# Substitutions in a minibinder against UniProt O13629

The target, the protein with UniProt accession O13629: MLEAVTNPKSSLATFSKQLNGLLQAKVVVCKSVNPYFNLALENYLYENSTAKHCLLLYTNSPSVIIGRNQNPWVEANVKLCRDNFVNIIRRKSGGGTVFHDFGNLNYSVLMNREEFSHTENASIMIQALRNLGVHARLNQRHDIVLAQSQRKISGSAYKISRNRCYHHGTMLLNSDLEGVREYLRSPSTGILSKGVSSTRSPVSNTKLLKAEFIKQVISCFLLHKSHSTTTKPLSKPRASSKRLYDIEPKSVITLEQNDLLGVPSILKAVNELQSWEWTFGQTPSFKQHLESTELSVSMDISVVHGRLEKVIFSTPNATLEHELSSIPWTGLCYESGFANTFLISGIHSKEAISILKWISDSI

The starting design, a helical minibinder of 99 residues: DPEEKAWELAEKAFELLRKGDFDEAVRMLQDAIQTARDIGDKEMQALALAALGIAYERLGDLQRAMDYLEQAIRVAEQTNDERLIELIKYALEWVKKEQ

This is the structural model for those sequences.
Amino acid sequence: MLEAVTNPKSSLATFSKQLNGLLQAKVVVCKSVNPYFNLALENYLYENSTAKHCLLLYTNSPSVIIGRNQNPWVEANVKLCRDNFVNIIRRKSGGGTVFHDFGNLNYSVLMNREEFSHTENASIMIQALRNLGVHARLNQRHDIVLAQSQRKISGSAYKISRNRCYHHGTMLLNSDLEGVREYLRSPSTGILSKGVSSTRSPVSNTKLLKAEFIKQVISCFLLHKSHSTTTKPLSKPRASSKRLYDIEPKSVITLEQNDLLGVPSILKAVNELQSWEWTFGQTPSFKQHLESTELSVSMDISVVHGRLEKVIFSTPNATLEHELSSIPWTGLCYESGFANTFLISGIHSKEAISILKWISDSI
Amino acid sequence: DPEEKAWELAEKAFELLRKGDFDEAVRMLQDAIQTARDIGDKEMQALALAALGIAYERLGDLQRAMDYLEQAIRVAEQTNDERLIELIKYALEWVKKEQ
């Protein structure tokens, strides 16, 4: 019996061939549901793909995806997400906050800067929808909406640099729309944020089968990119023309996360996306004002890089104001419950304890 | 001095919690709990257990958070420190309300 002996040169050659194939692929379908890996893969293809256009398709486990310059405490219920194992991830593109779950499909088109077009990629998605009996159009905000109801079925965002860009979006197939409302409803009050705010729109599911939609998107994408660089609407497909697009199998790669475990730049990107310093620490500076009439106190908080920079209390009781101000607030992570460690670890007056409890209940 | 060392461990652990170093804080609190248990300091034991519960809440493990806070209450009830008992009960209820 020939024992398969792992030859280091053979394993390296196989991995190098797989990676070259990935970087030349016109379509990548990723089976991973790990949002950190999927976003890292998107950035890797954005930076390294040699294809003129590359379409990446993936689905994430339940996740709140915030835009590059958004405030997660304004856009989401951060504690509810953490308590229910819903990921919160800051993406590298701009735009607003979205909820991903197993009922949606994410698409990303990676290309050279000079080829970027909001309308070209949207028209590909709209044609795929039309081929499956869903009538949709692009609205003024570059969202794809159902033609009849005007309800949003796809939002998109983009990252544009000097040389490369990607245009990515979410297509709602059978998502939990109640979950969208629940996790994206911030309980926070009094935040004065300069971060980008989301514009929330009524949403709907297309109710399409994911596998059927994927096939149509791939077919429409490959047909569109096989014509000229001009942005023309695709004509109605013929049965024979659909078959032509389905027979480019070397241009379509299916990936699993384990296929790329040996790529250091992907592992580094996953670690960055998972870090508190990226998701929360990259939040634009903001302020919060909280008041309690019952306790005759107000609290002004300045937050920089997700950490308390300055905390100012105002109360008629000068002794209490001094006591609260002597607490070492600076450097604490801004998050629900940050005051609880002071409740149990310090000696405070009854009045200070009441205010610490109020802070724990308000943030 | 064992009492002084247990206090130093607890203070360092609280500082780590406030800075967001939860995994290291958990390890340090486990040491503080054991030290407090070895020297019979039930107030320190209850405080360290409560801090461990808060650390697990910050890590998103609500079941362990509640378990450790309940343990902390039981130990604190063996002391005459009514303020400590009240504050740990408040922390437990705060964790429960957030579900």

The site centres on a target helix bearing Asn340, Thr341, Phe342, Leu343 and Ile344, preceded by a loop containing Leu332, Glu335, Ser336 and Gly337. Neighbouring target helices supply Ile353 and several charged side chains: Lys79, Arg82, Asp83, Lys357 and Asp361. All structures and outcomes here are computed predictions, and none is an experimental measurement.

Each mutant is made from, and compared with, the best design so far, called the incumbent. The first incumbent is the starting design, which has no reliably predicted position on the target.

## Mutant 1: F22D + A51F + I54V + R83Q

The combination F22D + A51F + I54V + R83Q underperforms the starting design in silico. In the binder, it replaces an aromatic ring with a carboxylate in helix 2, enlarges one side chain and shortens another in helix 3, and removes a positive charge from helix 5. Neither design can be placed on the target with confidence, so contacts cannot explain the decline. The starting design stays.

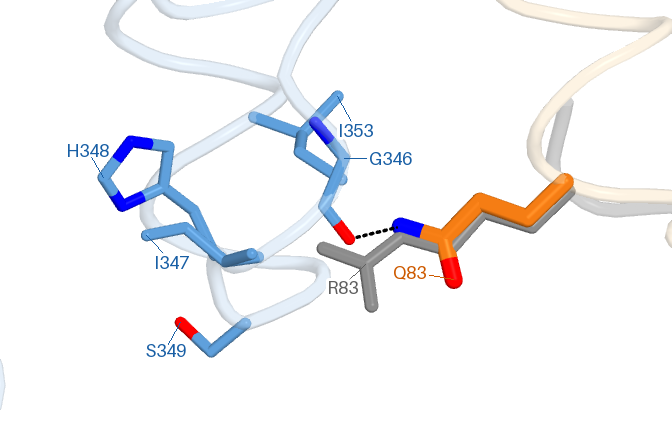
Binder substitution R83Q, with the old side chain in gray, the new one in orange, and target residues including His348 and Ile353 in blue. Throughout, dashed lines are the polar contacts of just the one model drawn; the discussion ignores those that don't recur across predictions.

## Mutant 2: E57W + G60L + R83V

With E57W + G60L + R83V, the design is expected to be a weaker binder. Hydrophobic side chains replace charged residues in binder helices 3 and 5 and a flexible loop glycine. Extra nonpolar surface generally helps only where it meets a complementary patch, but the binding geometry remains too uncertain to establish a cause. These substitutions are discarded.

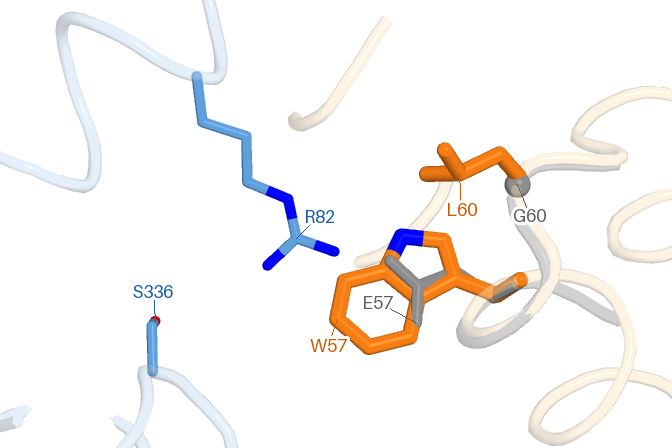
Binder substitutions E57W and G60L with target Arg82 and Ser336, the old binder superimposed on the new pose.

## Mutant 3: L17W + L47V + A50S + I54L

L17W + L47V + A50S + I54L outperforms the starting design in silico and becomes the incumbent. A defined arrangement now emerges. Trp17, in binder helix 1, rests against target Thr341. Along binder helix 3, Val47, Ser50 and Leu54 each graze target Ile344, and Leu54 also brushes Asn340.

Residues three or four apart share a face of a helix, which is how positions 47, 50 and 54 can all approach the same side chain. Together the substitutions plausibly create a surface that fits the target helix, although none can be credited individually.

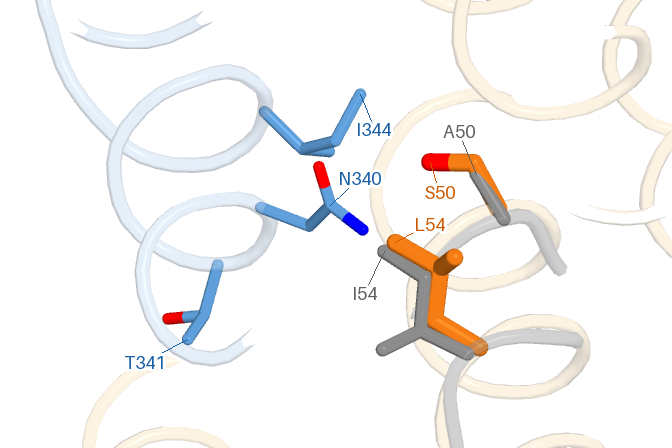
Binder substitutions I54L and A50S with target Asn340, Thr341 and Ile344.

## Mutant 4: W17F

The single substitution W17F slightly underperforms in silico. Binder Phe17 lies against target Thr341 as the larger tryptophan does, and a hydrogen bond appears between the backbones of binder Arg18 and target Cys333. These contacts offer no clear reason for the small setback. The incumbent keeps Trp17.

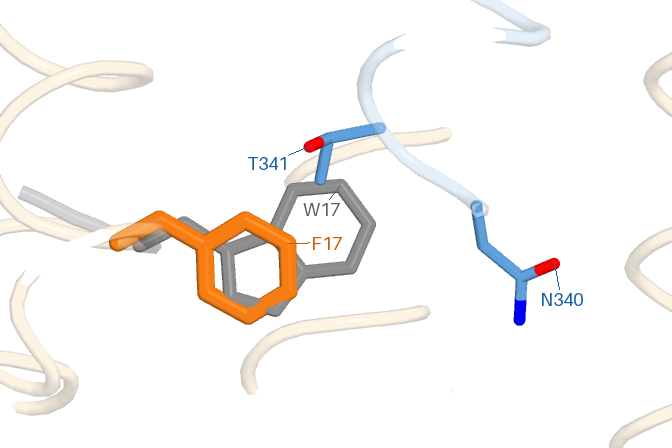
Binder substitution W17F with target Asn340 and Thr341.

## Mutant 5: W7R + A10L + W17M + A91V

The mutant carrying W7R + A10L + W17M + A91V is expected to be a far stronger binder, and all four substitutions are carried forward. Binder positions 7 and 10 make no persistent target contact before or after. Met17 only skims target Thr341, where tryptophan sits more firmly. In binder helix 5, Val91 reaches lightly to target Asn340, Leu343 and Ile344, whereas alanine has no steady partner.

Unchanged binder residues gain packing: Phe14 and Ser50 against target Ile344, and Leu54 against Thr341. Meanwhile binder Arg18 loses its hydrogen bond to target Ser345. One reading is that the whole binder settles more snugly around the target helix, though the substitution responsible is not isolated.

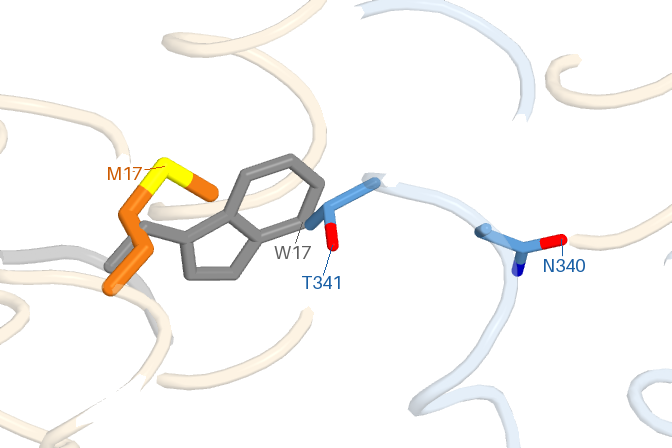
Binder substitution W17M with target Asn340 and Thr341.

## Mutant 6: S50A + L54F + V91L

S50A + L54F + V91L underperforms the incumbent in silico. Binder Ala50 has a lighter touch on target Ile344 than serine does. Binder Phe54 retains leucine's contacts with target Asn340 and Thr341 but loses Ile344, while binder Leu91 meets Asn340 and Ile344 more fully than valine.

Farther away, binder Glu57 loses its salt bridge to target Lys79, and binder Leu62 leaves target Asp83. A rigid ring at position 54 may shift the way helix 3 sits, but any of the three changes could contribute. Mutant 5 remains the incumbent.

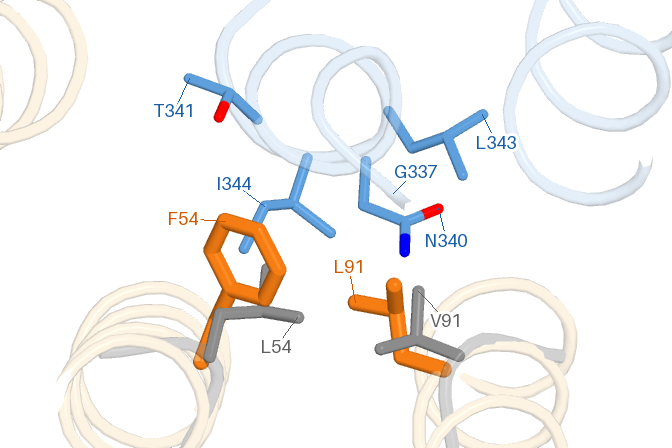
Binder substitutions L54F and V91L with target Gly337, Asn340, Thr341, Leu343 and Ile344.

## Mutant 7: E57K + R58K

A far weaker binder is expected from E57K + R58K, and the pair is dropped. In the incumbent, binder Glu57 forms salt bridges with target Lys79 and Arg82, despite lying near the acidic Asp83. Lys57 forfeits these bridges and puts a positive charge beside Arg82. The change at binder position 58 is milder, since lysine preserves arginine's salt bridge to target Glu335 and adds a hydrogen bond to the Ser336 backbone.

Packing also suffers, as binder Ser50, Leu62 and Leu87 loosen from target Ile344, Asp83 and Ile353, respectively. The charge reversal at 57 is the likelier cause, although it is not tested alone.

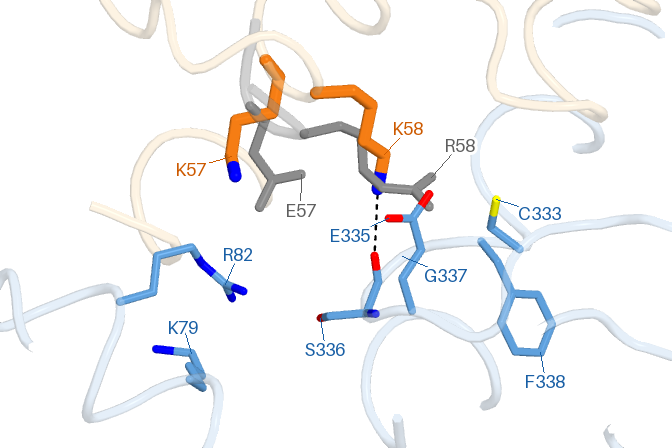
Binder substitutions R58K and E57K with target residues including Lys79, Arg82, Glu335 and Ser336.

## Mutant 8: S50A + L84F + V91L

In silico, S50A + L84F + V91L roughly matches the incumbent, which stays in place. Binder Ala50 maintains packing with target Ile344, and Phe84 reaches that residue where Leu84 has no lasting contact. Binder Leu91 settles against target Asn340, while binder Leu62 loses target Asp83. The added hydrophobic contact brings no net predicted benefit, perhaps because gains and losses cancel.

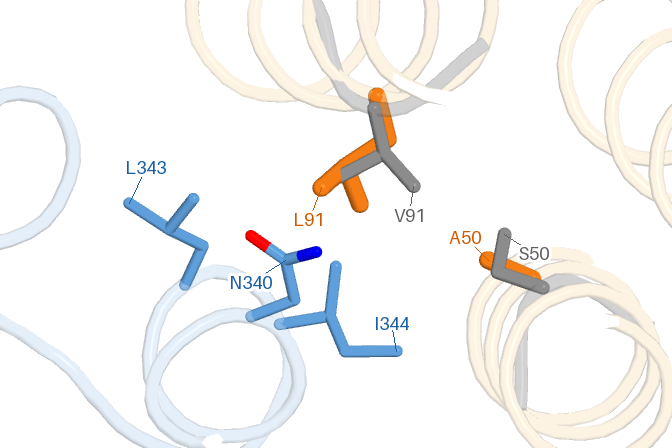
Binder substitutions V91L and S50A with target Asn340, Leu343 and Ile344.

## Mutant 9: E11Y + S50A + V91L

E11Y + S50A + V91L leaves predicted binding essentially unchanged and is not adopted. Neither glutamate nor tyrosine at binder position 11 steadily engages the target. Binder Ala50 eases away from target Ile344, while Leu91 presses against Asn340 and Ile344. Binder Arg18 trades packing with target Phe342 for hydrogen bonds to the backbones of Pro328 and Thr330.

Because S50A + V91L is tolerated in both mutants 8 and 9, L54F becomes the main suspect for the decline of mutant 6.

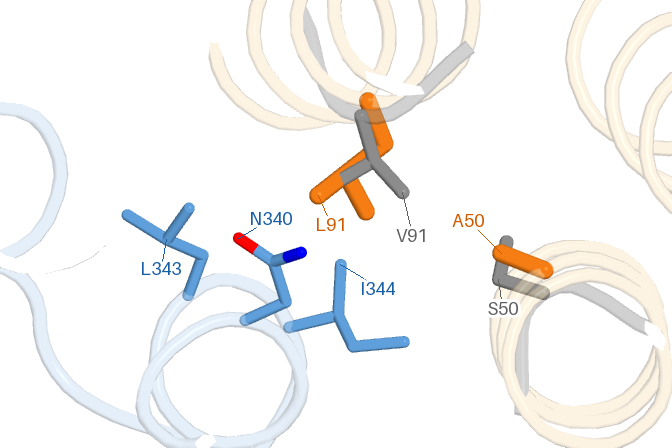
Target Asn340, Leu343 and Ile344 shown with binder substitutions V91L and S50A.

## Mutant 10: R18M + S50A + V91L

R18M + S50A + V91L slightly outperforms mutant 5 in silico and replaces it as the incumbent. Binder Arg18 lies against target Pro328, Leu332 and Phe342, a nonpolar setting for a charged residue. Met18 keeps the contacts with Leu332 and Phe342 using a flexible, uncharged chain. Binder Ala50 just reaches target Ile344, binder Leu91 rests on target Asn340, and binder Leu54 loses its packing with target Thr341.

Methionine may suit this patch because it costs less to withdraw from water. The margin is small, however, and belongs to the three substitutions together.

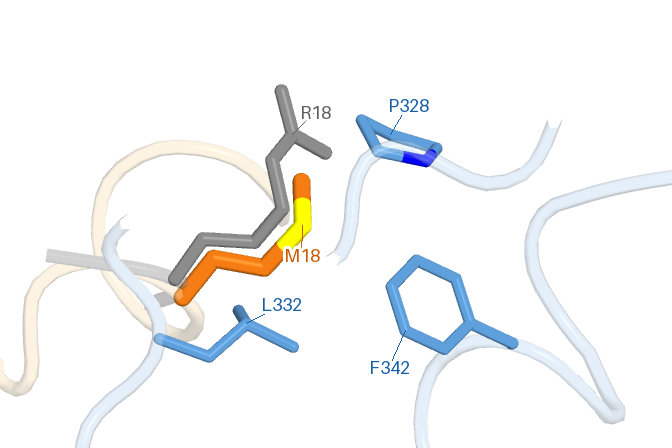
Binder substitution R18M with target Pro328, Leu332 and Phe342.

## Mutant 11: M18W

M18W is expected to bind about as well as the incumbent. Binder Trp18 covers target Leu332 and Phe342, as methionine does, and adds a hydrogen bond to Thr341. Binder Met17 and Leu54 also close in on that threonine. The extra contacts yield no evident advantage, suggesting that the patch accepts a larger side chain without rewarding it. Met18 is retained.

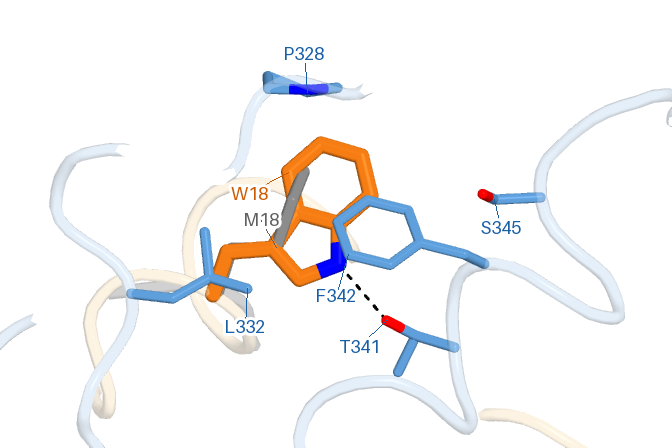
Binder substitution M18W with target residues including Leu332, Thr341 and Phe342.

## Mutant 12: M18R + R58Y

The pair M18R + R58Y is about level with the incumbent in silico and is not kept. Restored binder Arg18 regains target Pro328 and makes a backbone hydrogen bond with Cys333. Binder Tyr58 gives up the salt bridge to target Glu335 but also removes a positive charge near Arg82, instead lying against Gly337 and hydrogen bonding to its backbone. The Glu335 bridge therefore seems replaceable, at least in this combination.

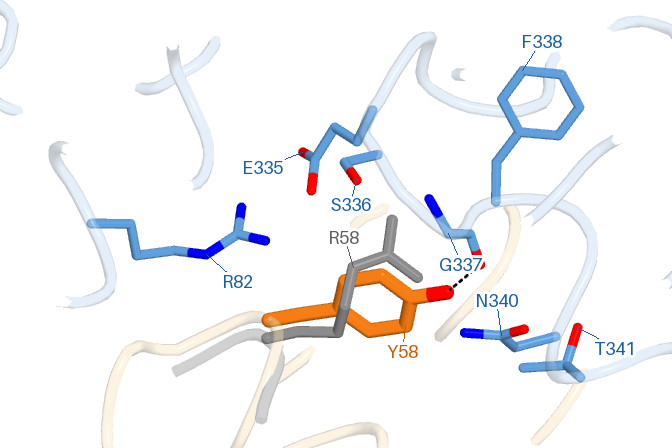
Binder substitution R58Y with target residues including Arg82, Glu335 and Gly337.

## Mutant 13: M18R + K19Q + F22Y

No appreciable change in binding is predicted for M18R + K19Q + F22Y, so the incumbent stands. Binder Arg18 again spans target Pro328, Leu332 and Phe342. Binder position 19 hydrogen bonds to target Arg307 through its own backbone, which presumably explains why that bond survives the switch to glutamine. Binder Tyr22 turns phenylalanine's glancing contact with target Glu335 into a hydrogen bond, a gain possibly offset by the lost salt bridge between binder Glu57 and target Lys79.

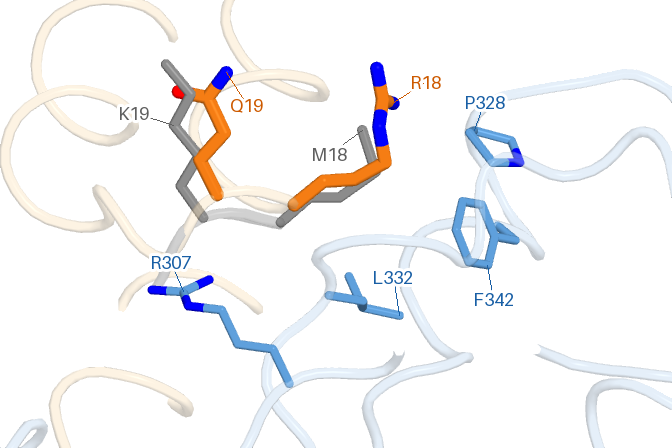
Binder substitutions M18R and K19Q with target Arg307, Pro328, Leu332 and Phe342.

## Mutant 14: Y90Q + W94F + E98T

Y90Q + W94F + E98T underperforms in silico by a wide margin and is discarded. All three positions lie along binder helix 5. Tyr90 leans on target Leu343 and Lys357 and hydrogen bonds to Asp361 and the Lys357 backbone; glutamine keeps only the packing with Lys357. Binder Trp94 spreads across target Lys79, Ser336, Gly337 and Ser360 and hydrogen bonds to the Ser360 backbone. Phenylalanine, smaller and lacking the indole NH, loses that bond and the Ser336 contact.

Binder Thr98 stays against target Lys79 and gains a hydrogen bond to Asp83, but binder Arg83 loses its hold on target His348 and Ile353. The aromatic replacements probably drive the loss, though their shares cannot be separated.

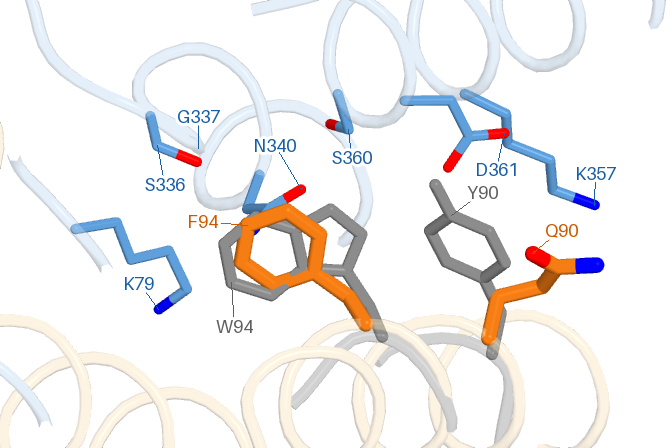
Binder substitutions W94F and Y90Q with target residues including Ser336, Lys357, Ser360 and Asp361.

## The resulting design

Mutant 10 is the best design overall: DPEEKARELLEKAFELMMKGDFDEAVRMLQDAIQTARDIGDKEMQAVALAALGLAYERLGDLQRAMDYLEQAIRVAEQTNDERLIELIKYLLEWVKKEQ

It differs from the start by W7R + A10L + L17M + R18M + L47V + I54L + A91L, position 50 having returned to alanine. Its interface is confidently predicted, and it is expected to be a far stronger binder than the starting design.

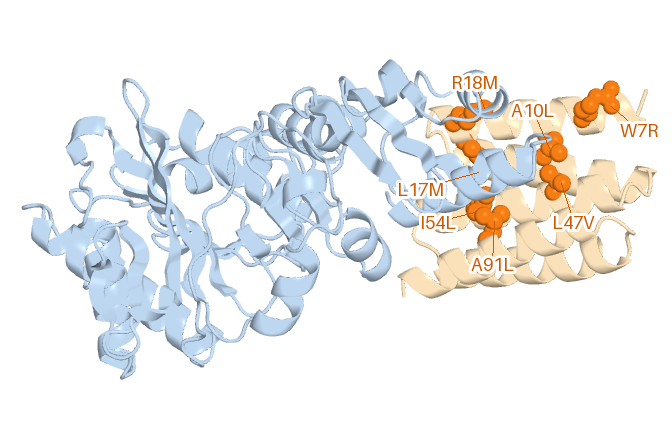
The whole final complex, with the target pale blue, the binder pale orange, and side chains that differ from the start as orange spheres.

## What this target wants from a binder

The predictions favor a hydrophobic face against the target helix from Asn340 to Ile344, supplied by binder Phe14, Leu54, Leu87 and Leu91. Binder position 18 accepts varied long or large side chains over target Leu332 and Phe342, with at most a slight preference for methionine over arginine.

Around this centre, they favor an acidic binder residue at 57 facing target Lys79 and Arg82, and aromatic residues able to hydrogen bond at 90 and 94. Binder position 58 appears more adaptable.

The changes to avoid, each inferred from combined substitutions, are a positive charge at 57, phenylalanine at 54, and the joint replacement of Tyr90 and Trp94 with smaller side chains.